# Side-chain swaps in a minibinder against a SocA-like Panacea domain

The target was an antitoxin SocA-like Panacea domain-containing protein from Eubacteriales.

Target sequence: MNSSMDIAKYVVDYCTRCGKPITNLQLQKILYYVQLNFIRVFAELAFPENIQAWQYGPVVPNVYEWFSSYGPTKICNLYENVTNMFSAEEEKLIKRVINACTSITPWELVEKSHRPGSPWSKVYNGTKVDIPIEYIREYACAK

Starting binder sequence: SEEVISLLKEAYRLALDNDIKVFFSEAIELVKKFDEEALKKIKKILEKFVEFLRKSIKAGPKNEDDKKELELFEELKKVMVKNIKILRANQ

Every structure here, and every gain, loss or lack of change, is a computational estimate rather than a measurement.

## Trial 1: Asn18Asp + Ser25Glu

Asn18Asp + Ser25Glu left predicted affinity about the same. The starting binder had no reliable placement on the target, and adding two negative charges to its second helix did not supply one. The starting design remained the parent sequence.

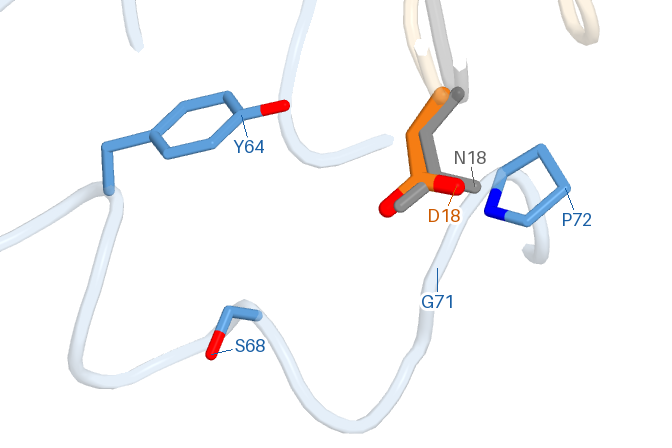
Asn18Asp near target Tyr64, Ser68, Gly71 and Pro72, with the old side chain gray, the new one orange and target residues blue. These views use one predicted model apiece and draw its polar contacts as dashes; only those that persist from model to model count as bonds in the text.

## Trial 2: Tyr12Asp + Glu26Gly

With Tyr12Asp + Glu26Gly, predicted affinity was lower. Neither version docked convincingly, so contacts could not explain the drop. The swaps removed an aromatic ring from binder helix 1 and put flexible glycine into helix 2, possibly weakening the fold. Both were discarded.

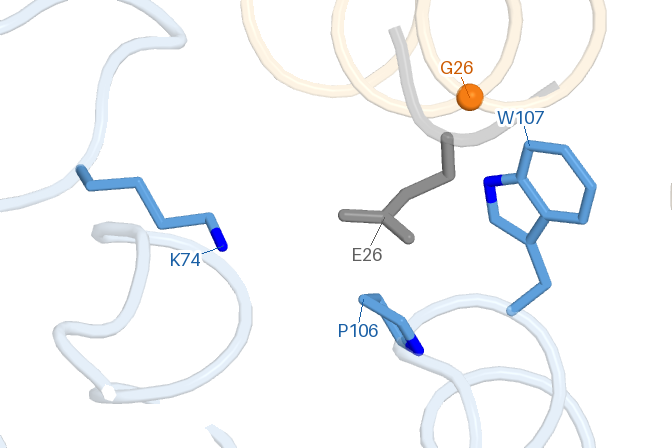
Glu26Gly beside target Lys74, Pro106 and Trp107.

## Trial 3: Ser25Asn

Ser25Asn was expected to enhance affinity, and it joined the parent sequence. The binder now had a credible pose, in which the new amide on helix 2 grazed target Pro72. This lone swap earned the credit, although so faint a contact hardly explained the gain.

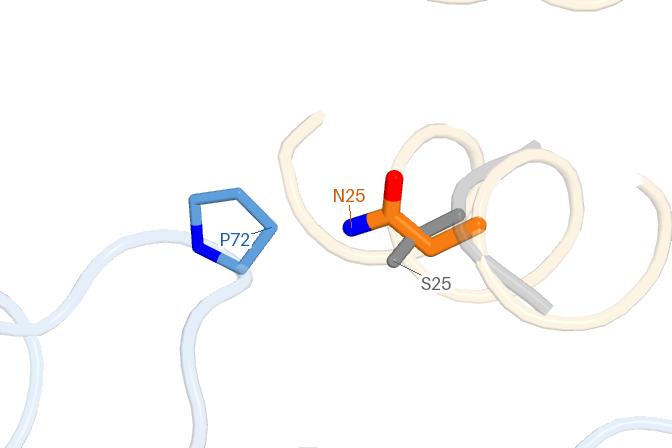
Ser25Asn next to target Pro72.

## Trial 4: Leu30Arg + Gly60Leu

Leu30Arg + Gly60Leu was expected to give a weaker binder, and was dropped. Binder Leu30, in helix 2, had made no lasting target contact, and Gly60, in a loop, had only brushed target Asn125. Afterward the docking became uncertain. Perhaps the loop needed glycine's flexibility, or the fold needed the leucine.

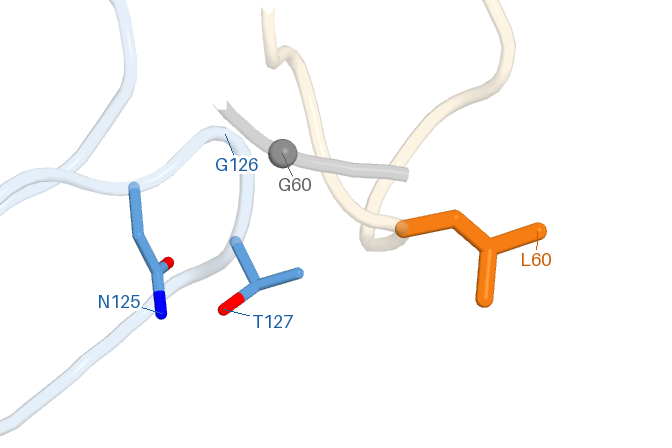
Gly60Leu, overlaid on the parent's pose, near target Asn125, Gly126 and Thr127.

## Trial 5: Ile20Phe + Asp66Ala

Ile20Phe + Asp66Ala was predicted to be severely damaging. Binder Ile20, in helix 2, had rested against target Tyr56, while Asp66, in helix 4, had skimmed target Gln55. The variant had no dependable pose and was set aside. A larger ring may have crowded the tyrosine, though the two swaps were not separated.

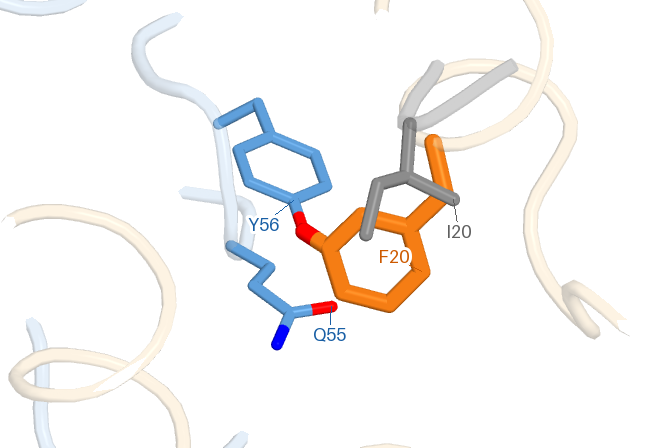
Ile20Phe beside target Gln55 and Tyr56.

## Trial 6: Asp17Glu + Ala27Tyr

Predicted affinity was far lower with Asp17Glu + Ala27Tyr, so the parent sequence stood. The binder's loop residue Asp17 had lightly touched target Tyr56, and Ala27, in helix 2, had lain against target Trp107. No clear binding mode survived. Plausibly, a tyrosine could not fit where a methyl group had met the tryptophan.

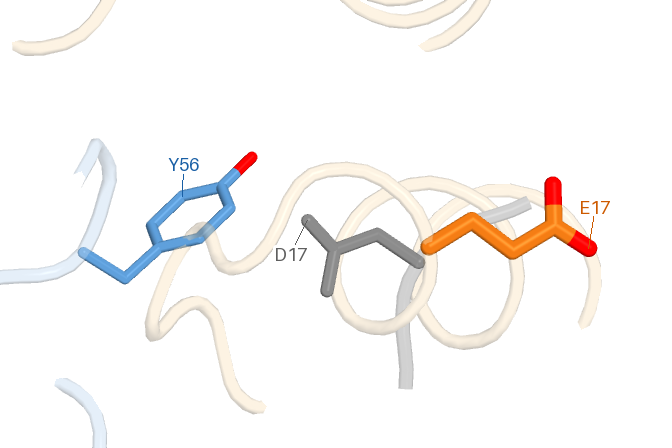
Asp17Glu, overlaid on the parent's pose, near target Tyr56.

## Trial 7: Glu26Arg + Lys41Met

Glu26Arg + Lys41Met was expected to reduce affinity sharply. Binder Glu26 had leaned on target Pro106 and Trp107, and Lys41, in helix 3, had formed a salt bridge with target Glu108. One swap reversed a charge and the other removed the bridge's positive partner. Either could have unsettled the pose, and neither was kept.

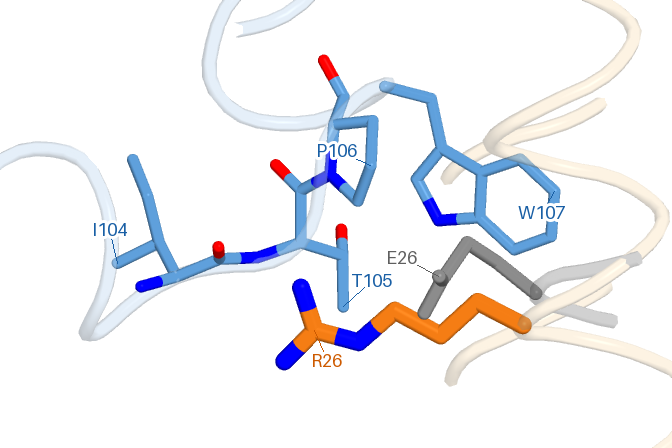
Glu26Arg, overlaid on the parent's pose, near target Ile104, Thr105, Pro106 and Trp107.

## Trial 8: Phe24Gly + Ala27Glu

Phe24Gly + Ala27Glu was expected to make a much weaker binder, and was rejected. Both sat in binder helix 2 by target Trp107, Phe24 marginally and Ala27 snugly, and the docking again became unreliable. A second loss with a larger residue at 27 suggested limited room, although glycine at 24 could also have loosened the helix.

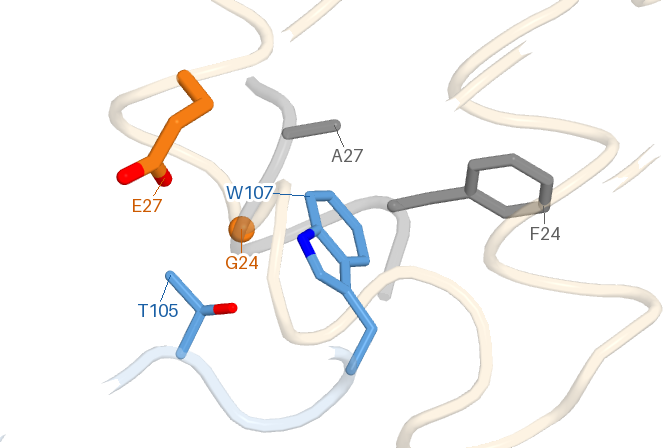
Phe24Gly + Ala27Glu, overlaid on the parent's pose, near target Thr105 and Trp107.

## Trial 9: Asp66Pro + Lys77His

With Asp66Pro + Lys77His, predicted affinity was far higher, and both swaps entered the parent sequence. In binder helix 4, Lys77 had found no steady partner. His77 hydrogen-bonded to the backbone of target Trp107 and nestled against Trp107, Val110 and Glu111. Its ring offered both a flat surface and polar nitrogens. Binder Pro66 only grazed target Gln55 and Gly126.

The pose also shifted. Binder Asp17, Leu30 and Leu70 gained packing against target Tyr56, Thr105 and Gln55, respectively. Binder Val22 left target Pro106, binder Glu26 left target Trp107, and the Lys41 salt bridge disappeared. Histidine looked the likelier contributor, but was not tested alone.

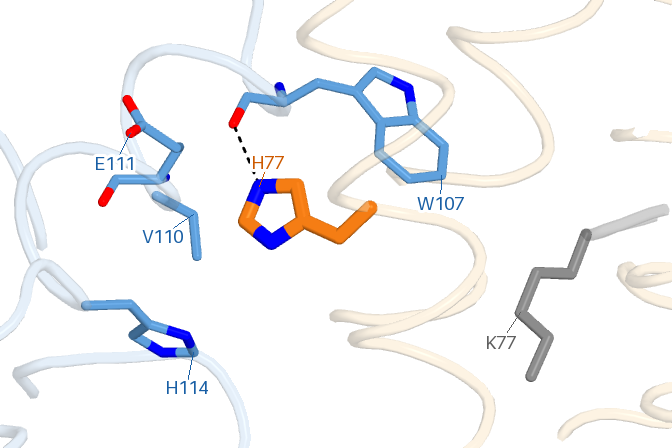
Lys77His, with the old binder overlaid on the new pose, near target Trp107, Val110, Glu111 and His114.

## Trial 10: Glu74Lys + Leu76Lys

Glu74Lys + Leu76Lys was predicted to be highly damaging. In binder helix 4, Glu74 had lacked a stable target contact, whereas Leu76 had pressed against target Trp107. The variant could not be placed with confidence and was abandoned. A charged lysine probably suited that hydrophobic contact poorly, though the charge reversal at 74 may have contributed.

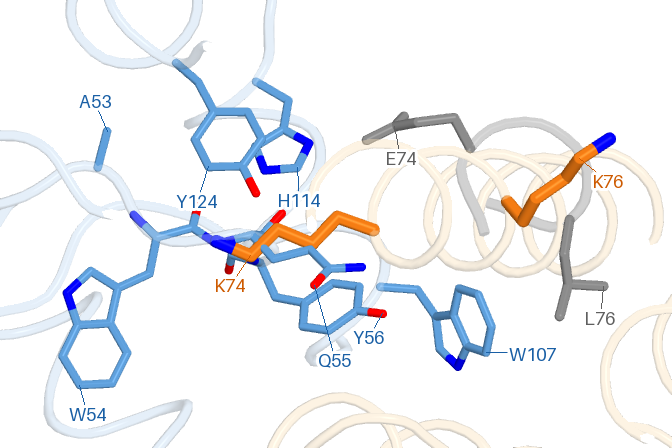
Glu74Lys + Leu76Lys, overlaid on the parent's pose, near target residues including Gln55, Tyr56, Trp107 and His114.

## Trial 11: Lys40Glu + His77Leu

Lys40Glu + His77Leu was expected to reduce affinity greatly, and was not retained. Binder position 40, in helix 3, had no steady target contact either way. Leu77 lost the histidine's hydrogen bond and all its packing, making it the likelier cause.

The binder shifted, bringing Val22 onto target Pro106, and Glu26 and Leu30 onto target Trp107. In exchange, binder Asp19 left target Tyr64, binder Leu30 left target Thr105, and the backbone of binder Phe23 lost its hydrogen bond to target Trp107.

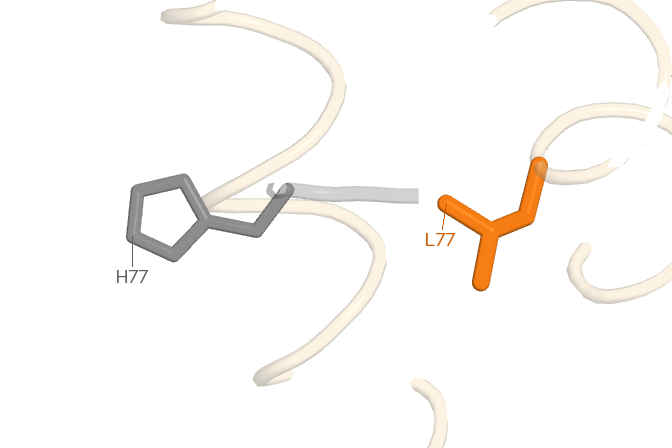
His77Leu, with the old binder overlaid on the new pose and no target residue close enough to draw.

## Trial 12: Phe23Met + Ile84Leu

Phe23Met + Ile84Leu was predicted to be advantageous, and the pair was carried forward. Binder Met23 kept the backbone hydrogen bond to target Trp107 and the packing with Leu25, Pro106, Trp107 and Val110, but gave up Tyr56. In binder helix 4, Leu84 stayed on target Thr105 and Glu108, while both it and binder Val81 lost touch with target Trp107.

These losses did not explain the gain. Flexible methionine may have fitted more comfortably, or leucine may have steadied the helix better than isoleucine.

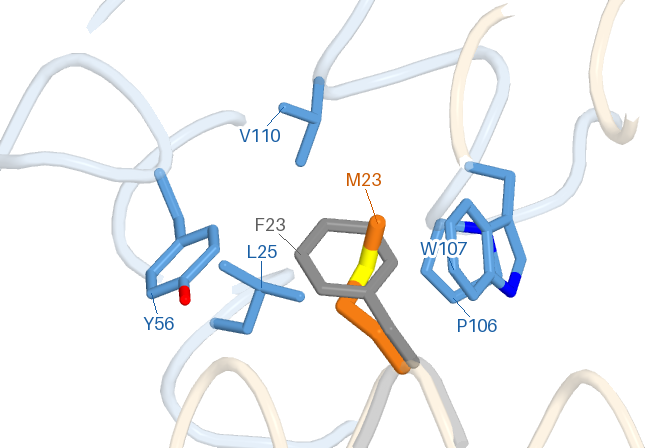
Phe23Met among target Leu25, Tyr56, Pro106, Trp107 and Val110.

## Trial 13: Tyr12Arg + Leu76Phe

Tyr12Arg + Leu76Phe was expected to yield a far weaker binder, and the parent sequence stayed. Binder Tyr12 had packed against target Pro72, a common pairing of rings that arginine did not maintain. Binder Phe76 still met target Trp107, as leucine had. The lost proline contact offered one explanation, and extra bulk at 76 another.

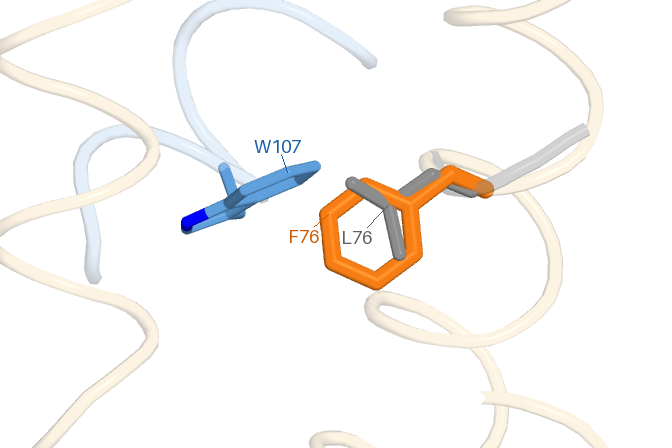
Leu76Phe against target Trp107.

## Trial 14: Leu76Phe + Lys85Asn

Leu76Phe + Lys85Asn also made predicted affinity much lower, and was discarded. Binder Phe76 again touched target Trp107, while Asn85, in helix 4, lost the lysine's faint contact with target Glu111. Elsewhere, binder His77 lost its hydrogen bond, and binder Asp17 and Leu84 left target Tyr56 and Glu108, respectively. Two large losses sharing Phe76 suggested that the ring fitted poorly, though it was never isolated.

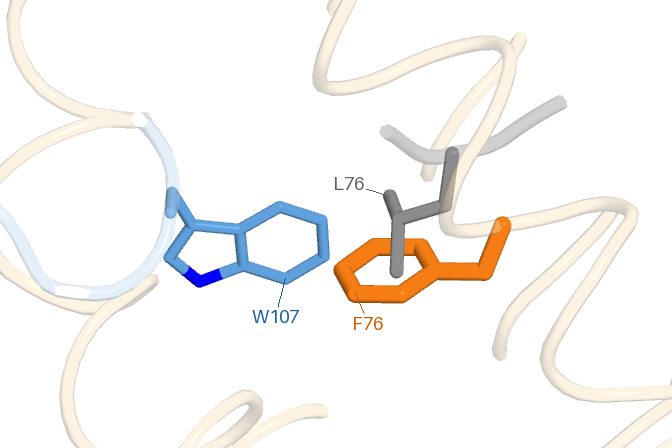
Leu76Phe beside target Trp107.

## Trial 15: Leu70Phe

Leu70Phe was predicted to be tolerated, with about the same affinity. Binder Leu70, in helix 4, had packed against target Gln55, and phenylalanine additionally reached target Trp120 and Tyr124. There was apparently room for a ring, but the wider contact brought no clear benefit, so leucine stayed.

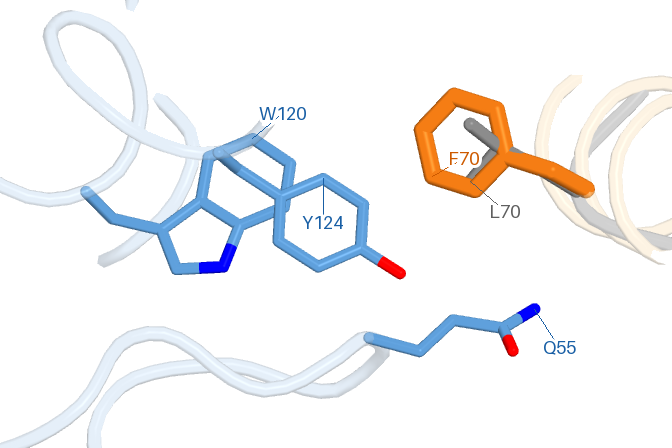
Leu70Phe near target Gln55, Trp120 and Tyr124.

## Trial 16: His77Phe + Leu84Tyr

For His77Phe + Leu84Tyr, predicted affinity was far lower, and neither swap was kept. Binder Phe77 preserved the packing with target Trp107, Val110 and Glu111, but its ring could not make histidine's hydrogen bond. Binder Tyr84 held target Thr105 and lost Glu108. As with Leu77, the result suggested that the hydrogen bond mattered, although the bulkier Tyr84 could have shared the blame.

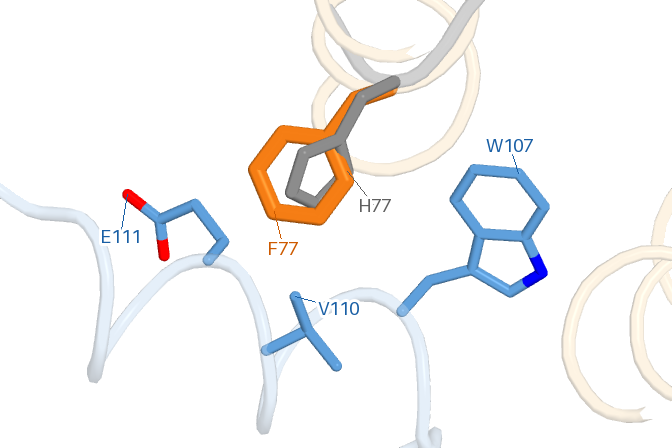
His77Phe beside target Trp107, Val110 and Glu111.

## The final design and what the predictions favored

The best design came from trial 12 and carried Phe23Met + Ser25Asn + Asp66Pro + Lys77His + Ile84Leu. It had a confidently modelled interface and was expected to be a far stronger binder than the start.

Final binder sequence: SEEVISLLKEAYRLALDNDIKVMFNEAIELVKKFDEEALKKIKKILEKFVEFLRKSIKAGPKNEDPKKELELFEELHKVMVKNLKILRANQ

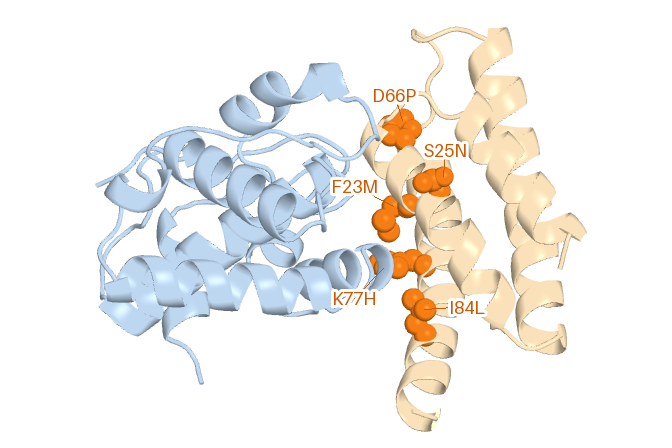
The final complex, with the target pale blue, the binder pale orange and side chains that differ from the start as orange spheres.

The predictions favored enclosing target Trp107 between binder helices 2 and 4. That meant a flexible hydrophobic Met23, a small Ala27, an aromatic Phe73, aliphatic Leu76 and Met80, and a His77 able both to pack and to hydrogen-bond to the target backbone. Nearby, binder Leu30 and Leu84 covered target Thr105, and binder Arg88 formed a salt bridge with target Glu108.

Target Tyr56 provided a second anchor, with packing from binder Asp17, Asp19, Ile20 and Phe73 and a hydrogen bond from binder Glu69. Binder Asp19 also hydrogen-bonded to target Tyr64, and binder Tyr12 and the start of helix 2 lay against target Pro72. The favored design also kept Asn25, the only swap predicted to help on its own, and Pro66, which arrived with His77.

With the caution that these swaps came in pairs, the predictions argued against larger residues at binder positions 20 and 27, charged ones at 12, glycine or arginine at 26, lysine or phenylalanine at 76, and purely hydrophobic ones at 77. Overall, they favored a close fit around target Trp107 with its hydrogen bonds intact, rather than simply more contact.